Nanobody mutations at the interface with toluene 4-monooxygenase protein C

The target is bacterial toluene 4-monooxygenase protein C: MHEVTMNFQKVSTLDELWEGDMAEVEVDGHVIVLVRPEGGAPRAFQGICPHQDIPLAEGKFDGRVLMCRAHQWTFDANTGKGINPGGCRLAEYAVKVDGDDILIAVEGVEPLFANC

The starting nanobody (VHH) is: EVQLVESGGGVVQPGGSLRLSCAASGFTSGIASMYWYRQAAGIERELIASIKSRGRTDYVDSVKGRFTISRDNSENTMYLQMNSLRAEDTGLYYCAKERITVRFASGGERVSLYWGQGTLVTVSS

The site centers on an acidic stretch of the target, where a strand carrying Glu24 and Glu26 leads into a loop at Asp28. The binder's CDR3 lies alongside it and makes backbone hydrogen bonds to all three residues, while its nonpolar side chains rest against target Val11, Ala23, Val25 and Val27. CDR1 and CDR2 add contacts around the edge.

All structures and binding effects here are computed, and none has been measured. Residues are numbered sequentially along each chain, not by an antibody scheme. Each variant is compared with the parent sequence, meaning the best design so far.

The first mutation is Ser33Glu in CDR1, where the serine hydrogen bonds to target Glu26. The variant ranks worse and is dropped. It has no reliably modelled binding position, but a likely explanation is repulsion between the new carboxylate and Glu26.

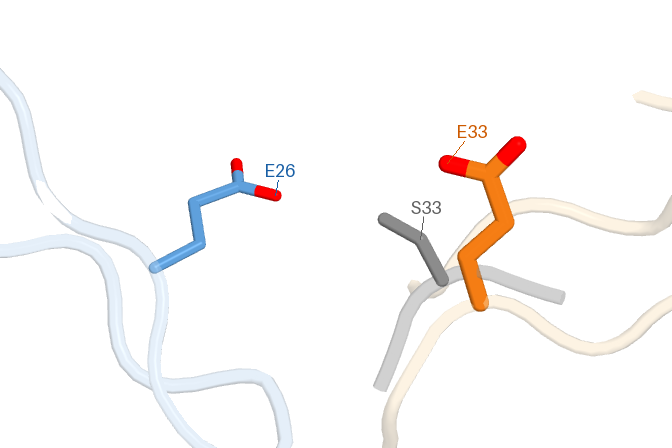
Ser33Glu beside target Glu26, with the old side chain in gray, the new one in orange and target residues in blue. Each close-up shows one of several predicted models, with close polar atoms joined by dashes; the text goes by what most predictions agree on, which may be fewer bonds.

Arg103His changes a CDR3 residue that pairs with the backbone of target Glu24 and forms salt bridges to Glu24 and Glu26. This is predicted to destabilize the complex, and no dependable structure emerges. Histidine is shorter and mostly neutral, so it probably complements the two acids poorly. The arginine stays.

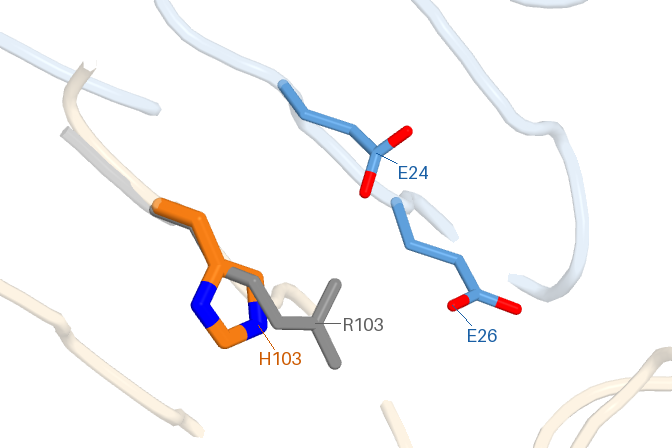
Arg103His with target Glu24 and Glu26.

Glu98Ile replaces a CDR3 glutamate that lies against the like-charged target Glu26 and hydrogen bonds to the backbone of target Gly29. The ranking is essentially unchanged, so the parent sequence stands. Isoleucine still touches Glu26, but binder Arg103 loses its salt bridge to that residue. Lost polar contacts may offset any relief from repulsion.

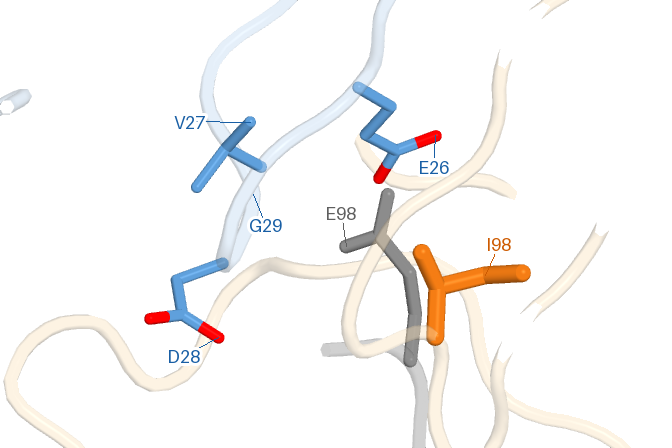
Glu98Ile near target Glu26, Val27, Asp28 and Gly29.

Late in CDR3, Tyr114Arg swaps out a ring that only grazes target Asp28. The variant is predicted to bind far more weakly and is discarded. It cannot be placed on the target with confidence, and so slight a contact does not explain so large a loss. The tyrosine may help support the shape of CDR3.

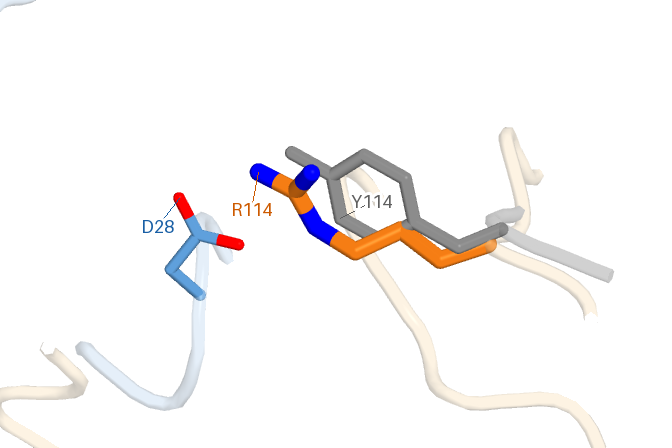
Tyr114Arg next to target Asp28.

Phe104Tyr adds a hydroxyl to a CDR3 ring that rests on target Glu16 and Ala23. It is computed to be neutral and is not kept. Tyrosine retains both contacts, reaches target Leu17 and hydrogen bonds to Ser12 and Glu16. The new bonds may only repay the cost of taking those polar groups away from water.

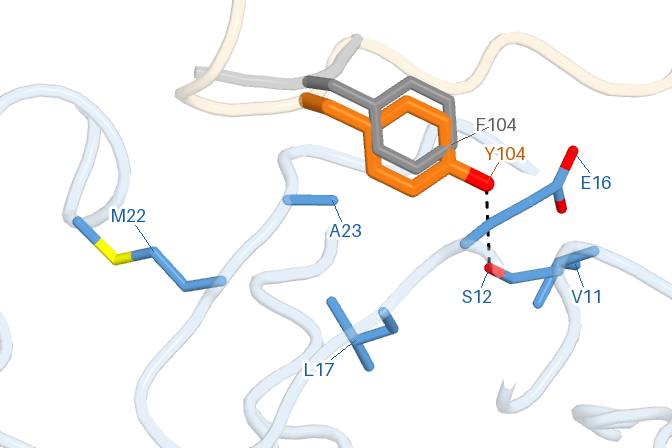
Phe104Tyr among target Ser12, Glu16, Leu17 and Ala23.

Arg110Tyr alters a CDR3 residue that forms a salt bridge with target Glu16 and a hydrogen bond to the backbone of target Val11. Predicted binding stays about the same, and the parent sequence is retained. Tyrosine keeps the hydrogen bond but loses the salt bridge, while binder Phe104 gains contact with target Ser12 and Leu17, which may compensate.

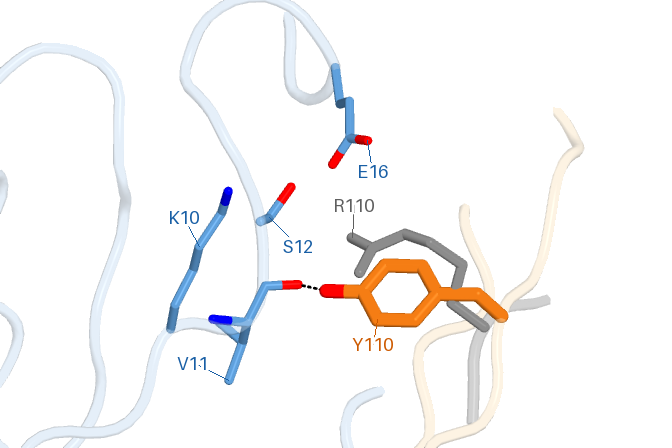
Arg110Tyr with target Lys10, Val11, Ser12 and Glu16.

Ile100Leu reshapes a CDR3 side chain nestled against target Gln9, Val11 and Val27. The variant ranks level with the parent sequence and is set aside. The binder shifts, and leucine touches only Val11. Binder Glu98 also loses its bond to target Gly29, and binder Val102 its contact with Val11. The contacts do not explain why these losses are tolerated.

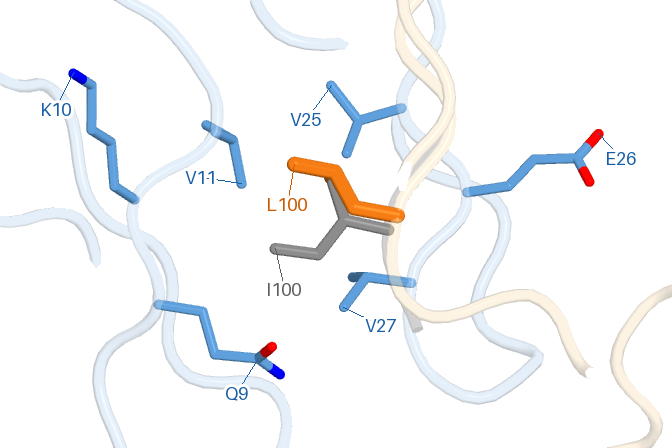
Ile100Leu beside target Gln9, Val11, Val25 and Val27.

Two residues along, Val102Asn puts an amide where valine sits against target Val11 and Val25. The mutation is computed to be strongly unfavorable and is rejected. No trustworthy arrangement of the complex is found. Presumably asparagine would have to shed water against nonpolar side chains that offer no hydrogen bonds in return.

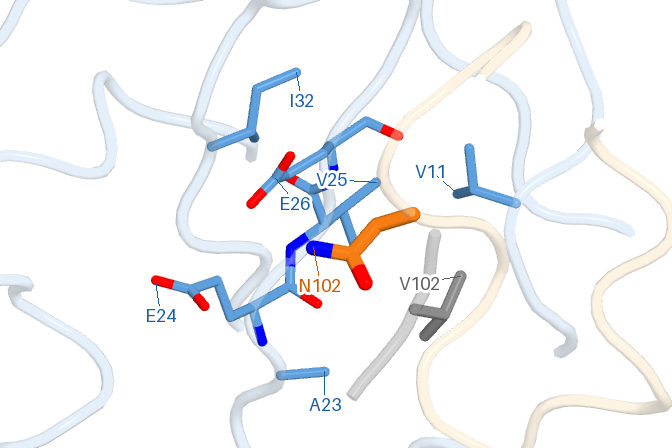
Val102Asn overlaid on the parent's pose, near target Val11, Ala23, Val25 and Ile32.

In CDR1, Thr28Gln lengthens a residue that just brushes target Asp28. There is no appreciable change in rank, so threonine remains. Glutamine makes fuller contact with Asp28, but a flexible polar side chain at the edge of the site probably gains little from it.

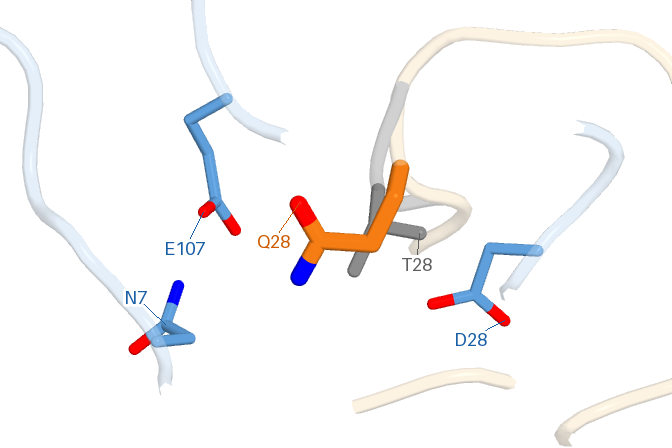
Thr28Gln with target Asn7, Asp28 and Glu107.

Ile31Val trims a CDR1 side chain in marginal contact with target Asp28 and Gly29. The variant is predicted to bind about as tightly as before and is not carried forward. Valine makes the same faint contacts, suggesting that the missing carbon does little at the interface.

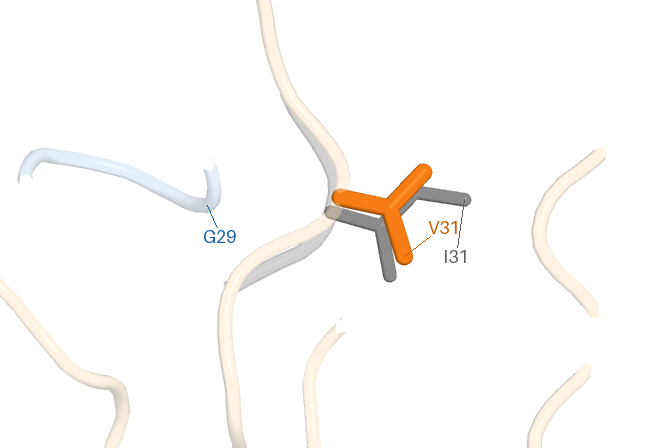
Ile31Val near target Gly29.

Ser33Gly removes the CDR1 hydroxyl that hydrogen bonds to target Glu26. The computed effect is neutral, leaving the parent sequence in place. Glycine has no consistent target contact, and binder Glu98 loses its contacts with target Glu26 and Gly29. The serine's bond thus looks dispensable, which suggests that Ser33Glu suffers from added charge or bulk.

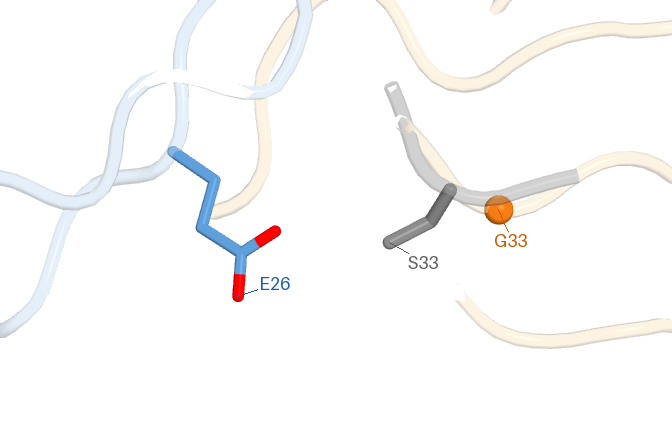
Ser33Gly beside target Glu26.

Ile31Leu moves the branch point of the CDR1 residue that skims target Asp28 and Gly29. It ranks about the same and is not adopted. Leucine only grazes Gly29, and binder Ser29 gains a hydrogen bond to the backbone of target Asp28. With three aliphatic residues performing alike, exact shape seems unimportant here.

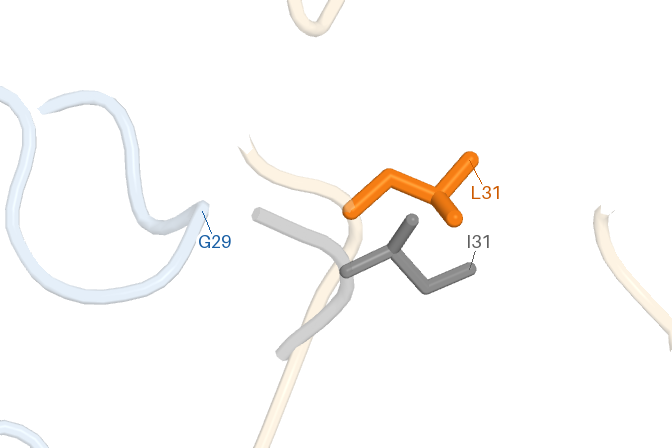
Ile31Leu near target Gly29.

Thr101Ile changes a CDR3 residue whose backbone pairs with that of target Glu26. The predicted stability of the complex hardly moves, and threonine stays. Isoleucine preserves the pairing and adds side-chain contact with Glu26. Both residues are beta-branched and suit an extended chain, so they probably support the backbone bond equally well.

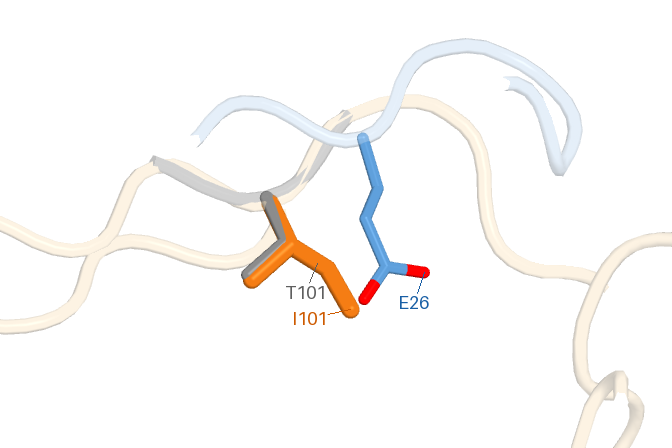
Thr101Ile with target Glu26.

Ala105Arg puts a long, positive side chain in CDR3, where alanine scarcely reaches target Met22. This is predicted to stabilize the complex, and the variant becomes the parent sequence. Arginine now lies against Met22. Its methylene groups likely suit the nonpolar methionine, and its charge may benefit from the neighboring target Asp21.

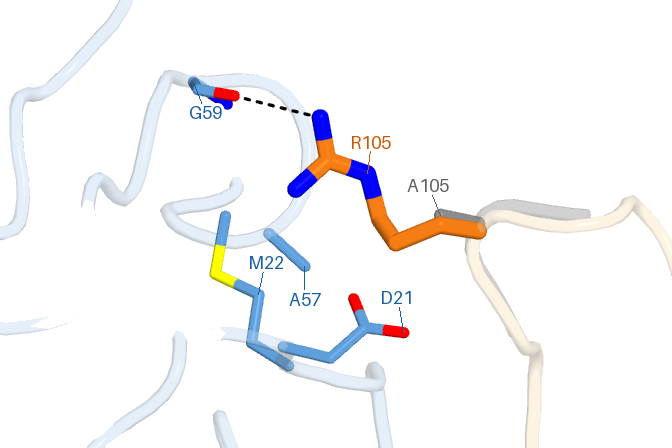
Ala105Arg among target Asp21, Met22, Ala57 and Gly59.

On that background, Glu98Leu replaces the CDR3 glutamate that sits close to target Glu26 and bonds to the backbone of target Gly29. The variant is predicted to bind more tightly, so the parent sequence now carries both Leu98 and Arg105. Leucine only lightly touches target Glu26 and Asp28, while binder Tyr114 settles against Asp28. Removing a negative charge plausibly helps, but isoleucine does that too without a gain. Leucine's shape may fit the loop better, although the two mutations are made in different backgrounds.

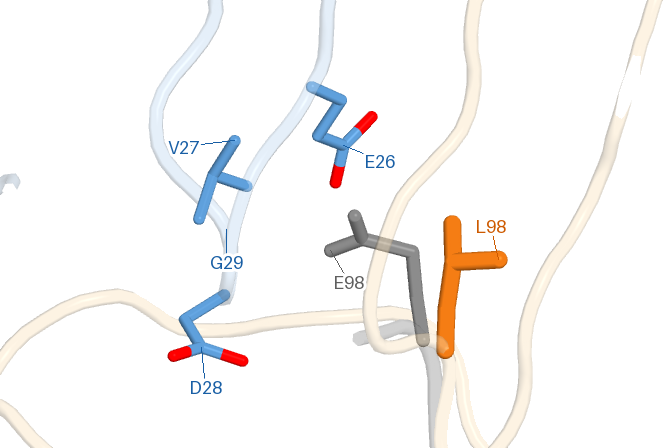
Glu98Leu near target Glu26, Val27, Asp28 and Gly29.

Leu98Ala shortens that same side chain, with its glancing contacts to target Glu26 and Asp28. The result ranks worse, and leucine is retained. Alanine makes similar light contacts, and binder Ser29 and Ser33 gain hydrogen bonds to target His30 and Glu26, respectively. However, binder Thr28, Ile100 and Tyr114 lose their respective packing against target Glu107, Val27 and Asp28. Leucine's bulk may therefore act indirectly, by positioning other binder residues.

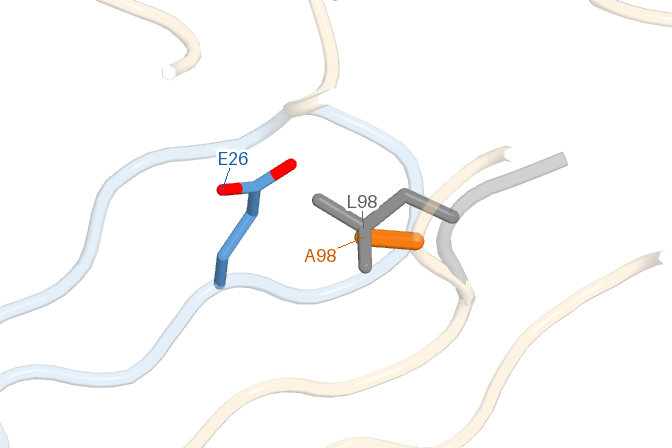
Leu98Ala beside target Glu26.

Arg99Pro changes a CDR3 residue that hydrogen bonds to target Gln9 and pairs with the backbone of target Asp28. It is predicted to destabilize the complex severely and is not kept. No convincing bound structure is obtained. Proline lacks a backbone NH and restricts the chain's geometry, so it probably disrupts the strand pairing as well as removing the bond to Gln9.

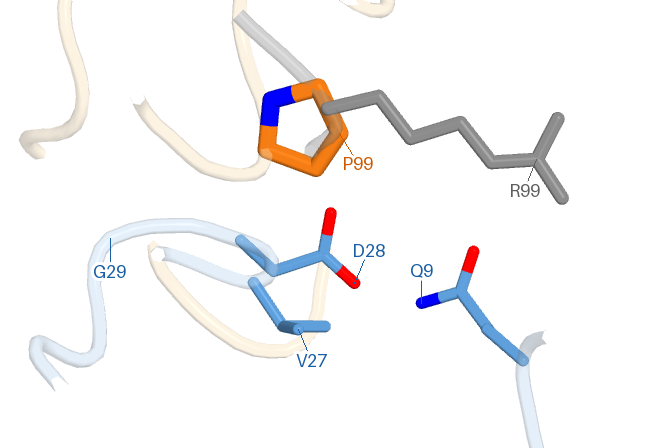
Arg99Pro overlaid on the parent's pose, with target Gln9, Val27, Asp28 and Gly29.

The best design combines Glu98Leu and Ala105Arg: EVQLVESGGGVVQPGGSLRLSCAASGFTSGIASMYWYRQAAGIERELIASIKSRGRTDYVDSVKGRFTISRDNSENTMYLQMNSLRAEDTGLYYCAKLRITVRFRSGGERVSLYWGQGTLVTVSS

It ranks far better than the starting nanobody, though its interface is predicted with only moderate confidence. In this model, binder Arg105 rests on target Met22, forms a salt bridge with Asp21 and hydrogen bonds to the backbone of Gly20. Binder Tyr114 both touches and hydrogen bonds to target Asp28. Binder Arg103 keeps its backbone pairing but no longer shows its salt bridges, so those may not be the whole reason it outperforms histidine.

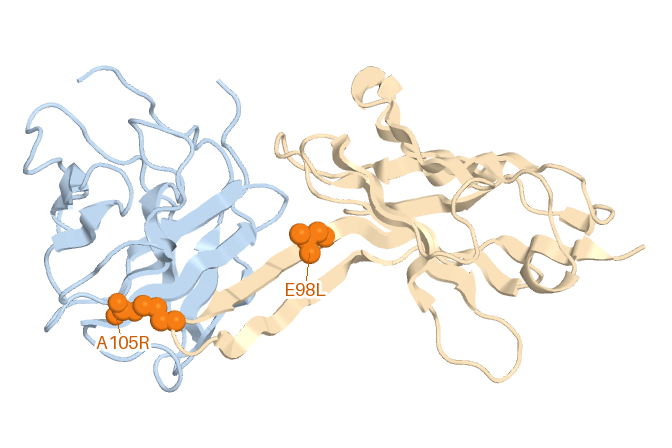
The whole final complex, with the target in pale blue, the binder in pale orange and the Leu98 and Arg105 side chains as orange spheres.

For this target, the predictions favor an extended CDR3 in which positions 99, 101 and 103 pair with the backbone of target Asp28, Glu26 and Glu24. Between them, positions 100 and 102 suit aliphatic side chains facing the target's valines, and either phenylalanine or tyrosine serves at 104. Among the residues tried, the predictions prefer arginine at 103 and 105, leucine at 98 and tyrosine at 114. Position 110 accepts arginine or tyrosine, both of which bond to the backbone of target Val11, and the uncharged substitutions in CDR1 make little difference.

The predictions argue against proline at 99, a polar residue such as asparagine at 102, and glutamate at 33 next to target Glu26. They also caution against adding positive charge simply because the site is acidic: arginine is favorable in place of the small alanine at 105, but strongly unfavorable in place of the aromatic ring at 114.